The target was a 2Fe-2S ferredoxin-type domain-containing protein.

Target sequence: MPKVVILKDGLRHEGEVRPNTNLVVRAGIKQFPFPHLRYSCGMGKCATCTCKVHQGAEHLAEPNWKEKKQLGERLEQGYRLACQLWINHDIEISQDDATAS

Starting nanobody, numbered sequentially along the chain: QVKLEESGGGSVQTGGSLRLTCAASGRTDSIAYMGWFRQAPGKEREFVSGILWDTGTTGYADSVKGRFTISRDNAKNTVDLQMNSLKPEDTAIYYCAALTMYRYGDGYEFYFYWGQGTQVTVSS

Predicted structure:
């Protein structure tokens, strides 16, 4: 099972998820990564779920159109929208940065 | 739109059982999750249990683990919550919730829907 690490507010939160998991959907049923994952709309419209991917980015799908619209050049700096990611491999992300606007 | 209708609430003594059912209608082909929340008087609405539609993965609040079981029927777009060993602390209005997922090109949108609620009362 993929291991997910979330670095937020100076703390490390980790858990395992089933393959092909959307982290925002899991948080919506109050399972890990709840309550640690920051998100709001779940639609790729608000960028609240912006995260920086530190490990495992090579296993993620290419950025989709919503990520391109919301993040622009930040995609090249390793930022993604967590609500748009489907987890199939170990990954480490952080959410200490301000959200994109 | 998705509409949610809860049933099965009522009154029971401590140690008793109830089974709640939530039926989804409307645009149900996009349901990604269904679940239950509850709200006791003077408290905030809290998660009880949920089930992910594609994998069947279930989640439970710690306060109900081992006592409550969520199950689904994809053909009917229903979820049931079997509540056993009920306690007075379980007294609340129980709300069904659904999360829908829509795909637009290679992007995704998720929407939440709520039912009207059904009263569960557990007497000592």
């Amino acid at each position: 099972m993929p291991k997910v690490v979330i670095l937020k507010d100076g703390l490390r939160h980790e858990g395992e998820v089933r393959p092909n998991t959307n982290l925002v959907v899991r948080a919506g049923i109050k399972q890990f990564p709840f309550p640690h994952l920051r998100y709001s709309c779940g639609m790729g419209k608000c960028a609240t779920c912006t995260c920086k991917v530190h490990q495992g980015a090579e296993h993620l799908a290419e950025p989709n159109w919503k990520e391109k619209k919301q993040l622009g050049e930040r995609l090249e700096q390793g930022y993604r929208l967590a609500c748009q990611l489907w987890i199939n491999h170990d990954i480490e992300i952080s959410q200490d940065d301000a959200t994109a606007s | 739109q998705v509409k949610l209708e809860e049933s099965g609430g009522g009154s029971v003594q401590t140690g008793g059982s109830l089974r709640l059912t939530c039926a989804a209608s409307g645009r149900t082909d996009s349901i990604a999750y269904m679940g239950w929340f509850r709200q006791a008087p003077g408290k905030e609405r809290e998660f009880v249990s949920g089930i992910l539609w594609d994998t069947g993965t279930t989640g439970y609040a710690d306060s109900v683990k081992g006592r409550f079981t969520i199950s689904r029927d994809n053909a009917k777009n229903t979820v049931d919550l079997q509540m056993n060993s009920l306690k007075p602390e379980d007294t609340a209005i129980y709300y069904c919730a659904a999360l829908t997922m829509y795909r637009y090109g290679d992007g995704y949108e998720f929407y939440f829907y709520w039912g009207q609620g059904t009263q569960v009362t557990v007497s000592s």

All structures and changes in binding were predicted by a computational model, not measured.

## Design 1

The replacement was Tyr33 to Leu in CDR1, where the tyrosine rested against the target's Ile29. Predicted affinity was much higher, and this became the best design so far. Leucine kept Ile29 and added the target's Val25 and Gly28, while the binder's Leu52 gained Val25 and Arg26, and its Thr57 gained Ile29. The smaller aliphatic side chain probably let CDR1 and CDR2 settle closer to this largely nonpolar helix.

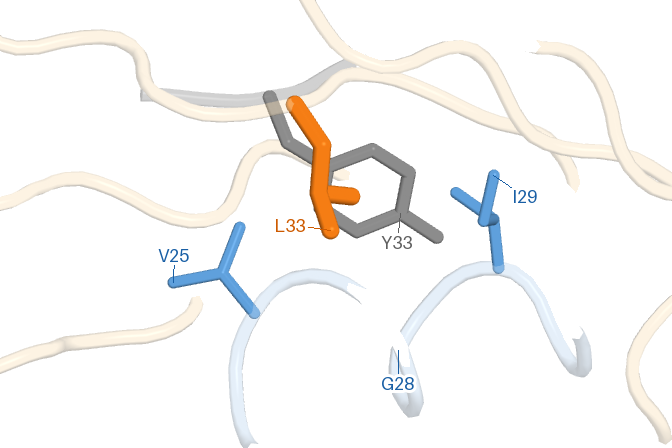
Tyr33 to Leu beside Val25, Gly28 and Ile29, with the old side chain gray, the new one orange and target residues blue. Dashes in these pictures mark polar contacts in a single prediction; the discussion ignores those that don't recur across predictions.

## Design 2

Gly107 to Thr altered a CDR3 residue that grazed the target's Asn64, Trp65, Lys66 and Gln84. The design ranked far worse and was dropped. Threonine pressed against Asn64, Trp65 and Lys66, but the binder's Tyr104 and Asp106 lost their hydrogen bonds to Trp65, and Glu109 lost its salt bridge to Lys45. The added bulk probably displaced the loop.

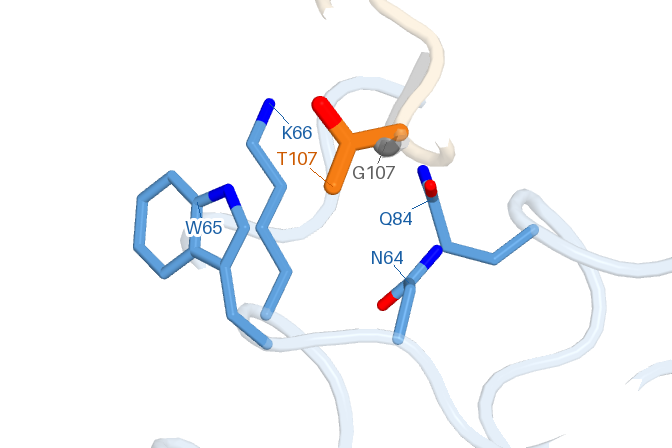
Gly107 to Thr near the target's Asn64, Trp65, Lys66 and Gln84.

## Design 3

Tyr104 to Asp, Glu109 to Gly and Phe110 to His came together in CDR3. On the target, Tyr104 made a backbone hydrogen bond to Trp65, and Glu109 touched Met43 and formed salt bridges with Lys45 and Lys66. Phe110 contacted Asn22, Val25, Gly42 and Trp86, its backbone bonding to Gly42.

The variant was predicted to bind much more weakly and was discarded. The model could not place it reliably. Losing the glutamate's charge pairing was one plausible cause among the replacements.

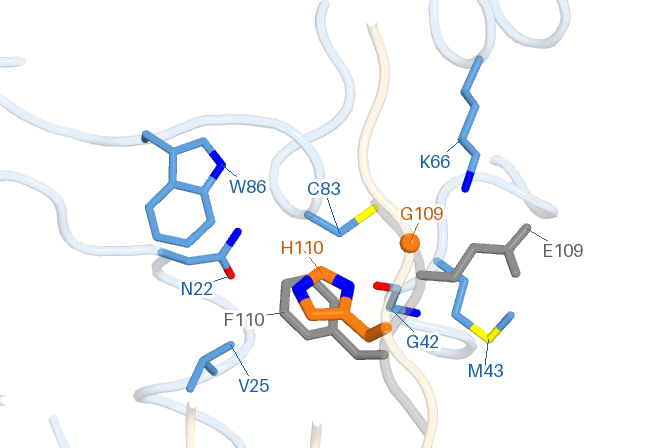
Phe110 to His and Glu109 to Gly, with target residues including Val25, Gly42, Met43 and Lys66.

## Design 4

Tyr104 to Phe was paired with Gly105 to Ala. The tyrosine bonded through the backbone to the target's Trp65, which the glycine only brushed. The pair was predicted to be very harmful and was not kept. No dependable structure emerged to explain why, though alanine may have restricted the CDR3 turn.

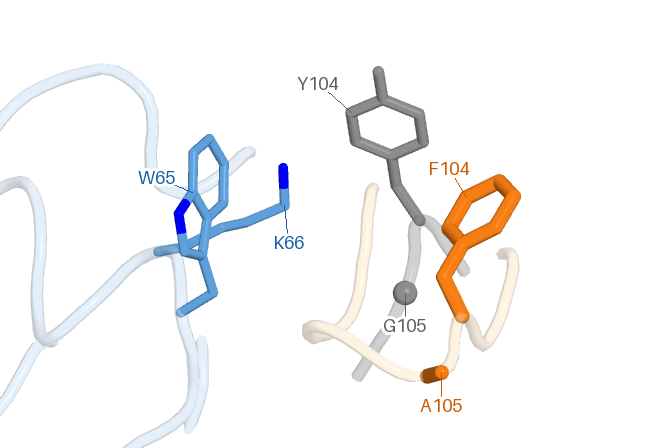
Tyr104 to Phe and Gly105 to Ala beside the target's Trp65 and Lys66.

## Design 5

Thr57 to Leu and Thr58 to Pro in CDR2 accompanied Phe110 to Arg. Thr57 lay against the target's Ile29, Thr58 skimmed Ile29 and Gln31, and Phe110 met Asn22, Val25, Gly42 and Trp86.

This design ranked better and became the best so far. Leu57 contacted the target's Arg26 and Gln31, Pro58 made a backbone hydrogen bond to Gln31, and Arg110 lay along Gly42 and Met43 without the former backbone bond. Elsewhere, the binder's Met101 gained Val25 and Tyr108 gained a backbone bond to Lys66, while Leu33 lost Val25 and Gly28, and Glu109 lost Met43. A firmer CDR2 fit may have outweighed the losses, but no replacement could be credited alone.

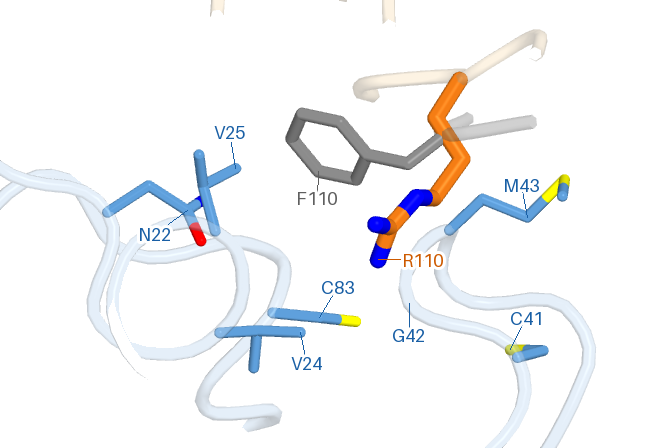
Phe110 to Arg, with target residues including Asn22, Val25, Gly42 and Met43.

## Design 6

Ala32 to His in CDR1 came with Tyr108 to Thr in CDR3. Ala32 lightly touched the target's Val25, while Tyr108 leaned on Trp86 and made backbone hydrogen bonds to Lys66 and Gln84. By the model, the variant was far less likely to bind, and it was set aside. Its placement was uncertain. Threonine may have been too short to cover Trp86, or histidine too bulky beside Val25.

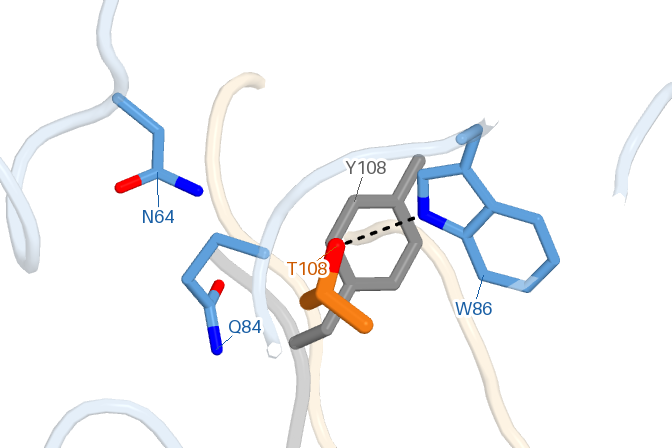
Tyr108 to Thr near the target's Asn64, Gln84 and Trp86.

## Design 7

The replacements were Ala32 to Leu, Leu57 to Thr and Tyr104 to Asp. Ala32 just reached the target's Val25, Leu57 touched Arg26 and Gln31, and Tyr104 both rested on and bonded to Trp65.

Predicted affinity was much lower, so none was retained. Leu32 gained the target's Val25 and Trp86, but Thr57 held only Gln31, and Asp104 kept only the backbone bond. The binder's Leu52 also lost Arg26, and Met101 lost Val25. These scattered packing losses probably outweighed the gain.

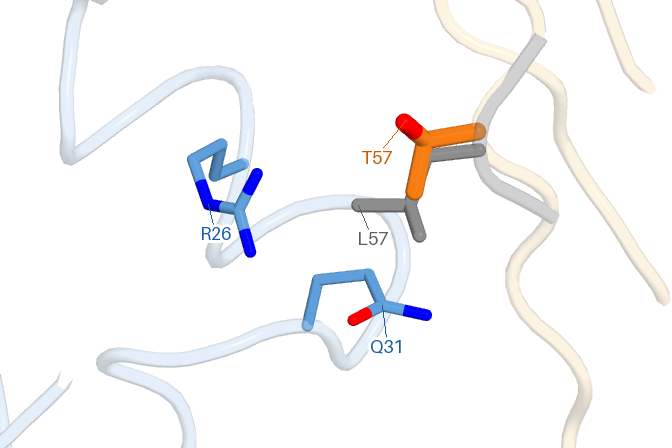
Leu57 to Thr beside the target's Arg26 and Gln31.

## Design 8

Gly50 to Gln, Thr55 to Leu and Leu57 to Gly all fell in CDR2. On the target, Gly50 grazed Ile29, Thr55 touched Arg18, and Leu57 met Arg26 and Gln31. The combination ranked far worse and was abandoned. With no trustworthy pose, crowding at position 50 and lost packing at 57 both remained possible reasons.

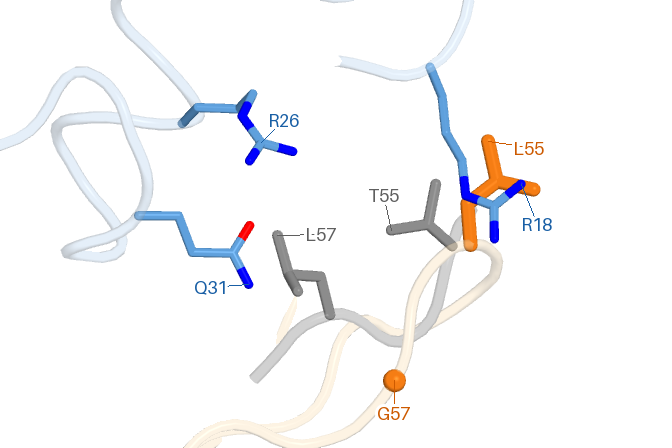
Thr55 to Leu and Leu57 to Gly near the target's Arg18, Arg26 and Gln31.

## Design 9

Asp106 to Thr and Glu109 to Tyr replaced acidic CDR3 residues. Asp106 sat against the target's Asn64, made a backbone hydrogen bond to it, and bonded to the backbone of Trp65. Glu109 paired with Lys45 and Lys66.

Binding was predicted to be far weaker, and the design was dropped. The model settled on no clear arrangement. Neutral side chains probably suited this lysine-bearing surface less well than carboxylates.

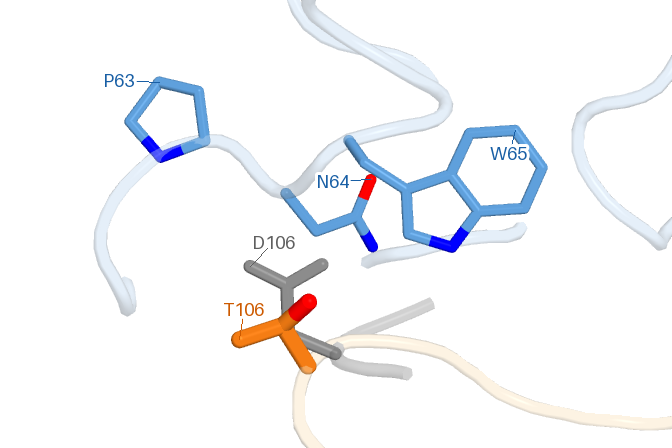
Asp106 to Thr, laid onto the earlier pose, near the target's Pro63, Asn64 and Trp65.

## Design 10

Gly50 to Leu, Gly107 to Gln and Tyr108 to Phe were combined. Gly50 brushed the target's Ile29, Gly107 skirted Asn64, Trp65, Lys66 and Gln84, and Tyr108 touched Trp86 and bonded to Lys66 and Gln84.

The set was predicted to be very harmful and went no further. Its binding position was unresolved. Phenylalanine preserved the ring and glutamine repeated the enlargement tested in design 2, so the glycine replacements were the likelier causes.

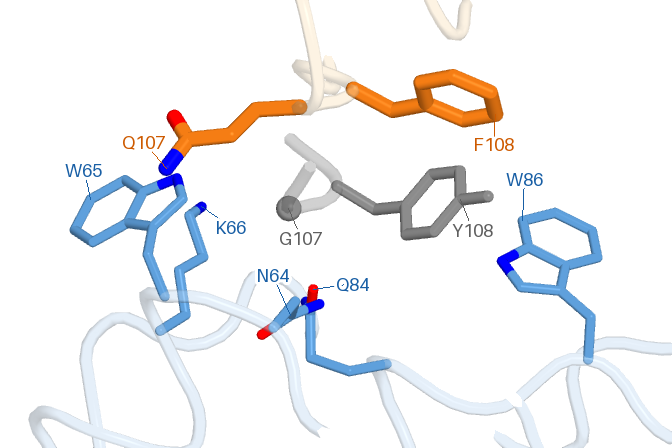
Tyr108 to Phe and Gly107 to Gln, laid onto the earlier pose, near the target's Asn64, Trp65, Lys66, Gln84 and Trp86.

## Design 11

Leu52 to Val shortened a CDR2 side chain that lay against the target's Arg26 and Ile29. This single replacement ranked far worse, so leucine stayed. No reliable complex was predicted. Valine, though also hydrophobic, branches nearer the backbone and may have lacked the reach to meet the helix.

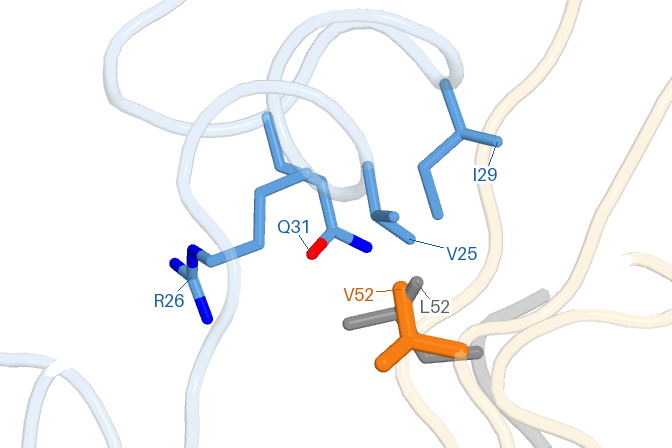
Leu52 to Val beside the target's Val25, Arg26, Ile29 and Gln31.

## Design 12

Leu57 to Val in CDR2 joined Leu99 to Val and Asp106 to Arg in CDR3. Leu57 touched the target's Arg26 and Gln31, Leu99 touched Val25, and Asp106 bonded to Asn64 and Trp65. The model judged the variant much less likely to bind, and it was discarded. It could not be positioned with confidence. The valines may have loosened the packing, and arginine put a positive charge near the target's Lys66.

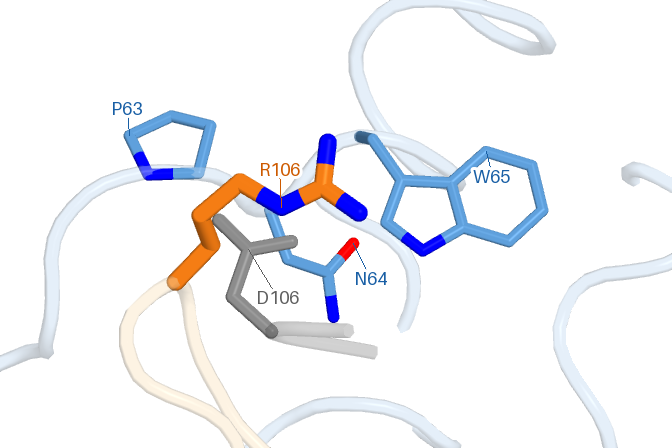
Asp106 to Arg near the target's Pro63, Asn64 and Trp65.

## Design 13

Gly59 to Asn in CDR2 was paired with Tyr108 to Asn. Gly59 skimmed the target's Ile29 and Gln31, while Tyr108 rested on Trp86 and bonded to Lys66 and Gln84. Predicted affinity fell sharply, and neither replacement was kept. The pose was uncertain. As in design 6, losing the ring beside Trp86 was a plausible but unisolated cause.

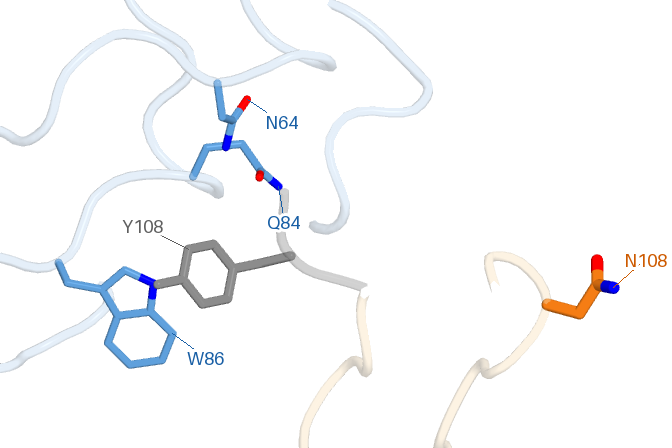
Tyr108 to Asn, laid onto the earlier pose, near the target's Asn64, Gln84 and Trp86.

## Design 14

Gly50 to Trp was made alone, where the glycine lightly contacted the target's Ile29. It was predicted to be very harmful and was dropped. The model found no convincing placement. Together with the glutamine and leucine variants, this suggested little room for a sizeable side chain here.

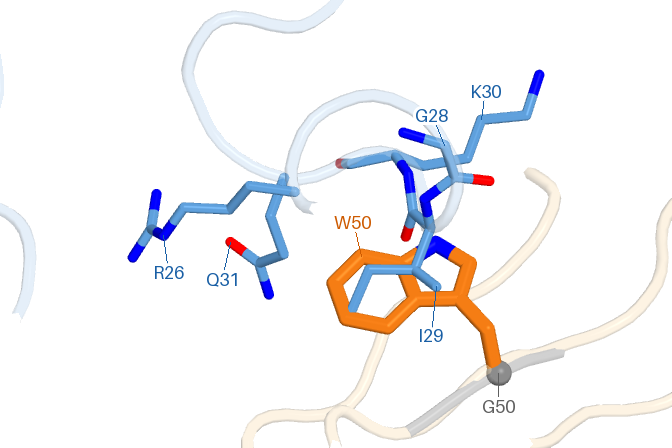
Gly50 to Trp, laid onto the earlier pose, with target residues including Ile29, Lys30 and Gln31.

## Design 15

Asp106 to Ile changed only the residue that hydrogen bonded to the target's Asn64 and Trp65. The variant was predicted to bind far more weakly, so aspartate remained. No firm pose was obtained. Isoleucine cannot accept a hydrogen bond from the Trp65 backbone, and the threonine and arginine variants also fitted a need for a short carboxylate.

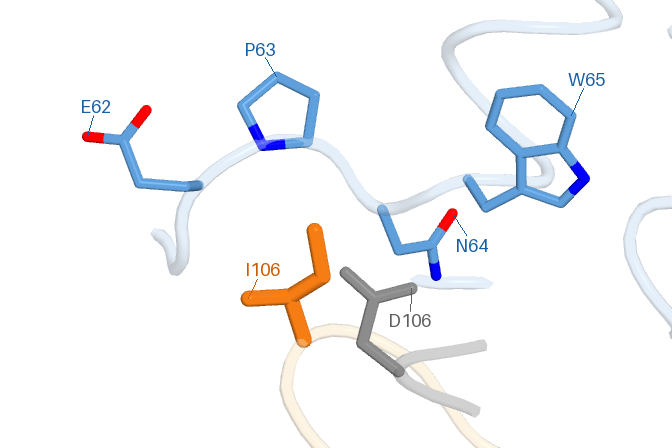
Asp106 to Ile near the target's Glu62, Pro63, Asn64 and Trp65.

## Design 16

Tyr104 to Asp, Gly107 to Ser and Arg110 to Phe were combined in CDR3. Tyr104 rested on and bonded to the target's Trp65, Gly107 grazed Asn64 through Lys66 and Gln84, and Arg110 touched Gly42 and Met43.

The design ranked far worse and was set aside. Ser107 pressed on the target's Asn64 through Lys66 and bonded to Trp65, but Asp104 only brushed Trp65. Phe110 moved to Asn22 and Val25, and the binder's Tyr111 picked up Met43. Met101 lost Val25, and Tyr108 lost its bond to Lys66. As in design 2, a side chain at 107 may have cost its neighbors more than it added.

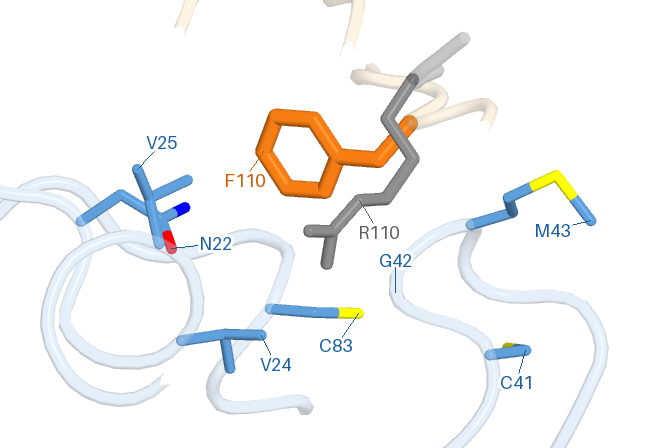
Arg110 to Phe, with target residues including Asn22, Val25, Gly42 and Met43.

## Design 17

Thr55 to Asp in CDR2 came with Tyr108 to Trp in CDR3. Thr55 touched the target's Arg18, and Tyr108 lay against Trp86 with backbone bonds to Lys66 and Gln84.

The design was predicted to bind more tightly, and both replacements were kept. Asp55 added a salt bridge to Arg18, while Trp108 preserved the tyrosine's contacts. The charge pair was the clearest new feature, but the larger ring may also have helped, and neither was tested alone.

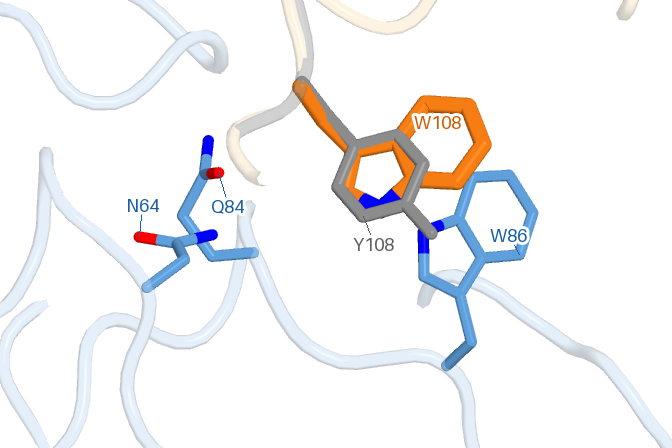
Tyr108 to Trp near the target's Asn64, Gln84 and Trp86.

## What the predictions favored

Design 17 was the best overall, with a confidently modelled interface and a far better rank than the start. It carried Tyr33 to Leu, Thr55 to Asp, Thr57 to Leu, Thr58 to Pro, Tyr108 to Trp and Phe110 to Arg.

Final sequence: QVKLEESGGGSVQTGGSLRLTCAASGRTDSIALMGWFRQAPGKEREFVSGILWDDGLPGYADSVKGRFTISRDNAKNTVDLQMNSLKPEDTAIYYCAALTMYRYGDGWERYFYWGQGTQVTVSS

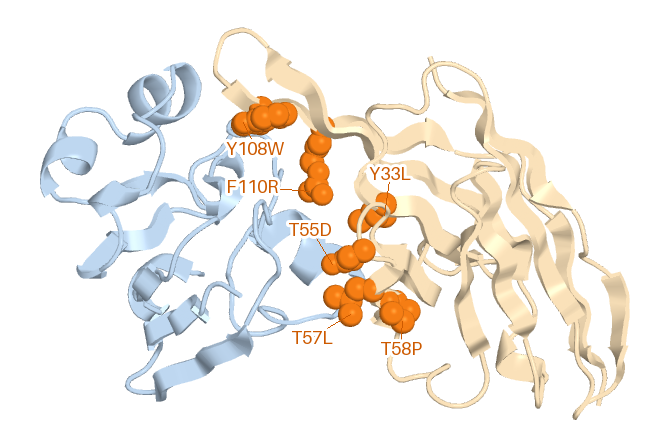
The final complex, with the target pale blue, the binder pale orange and side chains that differ from the start as orange spheres.

Against the target's helix from Val25 to Ile29, the predictions favored aliphatic side chains of moderate size. Leucine at binder positions 33 and 52 had the most direct support, with Leu57, Leu99, Met101 and framework Phe47 completing the patch. At its edge, Asp55 paired with the target's Arg18 and Pro58 bonded to Gln31. These, like Leu57 and Arg110, arrived only in combinations.

Along the target's Asn64 to Lys66, the predictions favored an intact CDR3 hydrogen-bonding pattern, with aspartate at binder position 106 and glycine at 107. Less direct evidence supported Tyr104 against the target's Trp65, Glu109 paired with Lys66, and a large aromatic residue at 108 against Trp86.

The changes to avoid, by the model, were enlarging the binder's Gly50 or Gly107, shortening Leu52, and removing the carboxylate of Asp106. Extra contacts at one position did not help when neighboring residues lost theirs.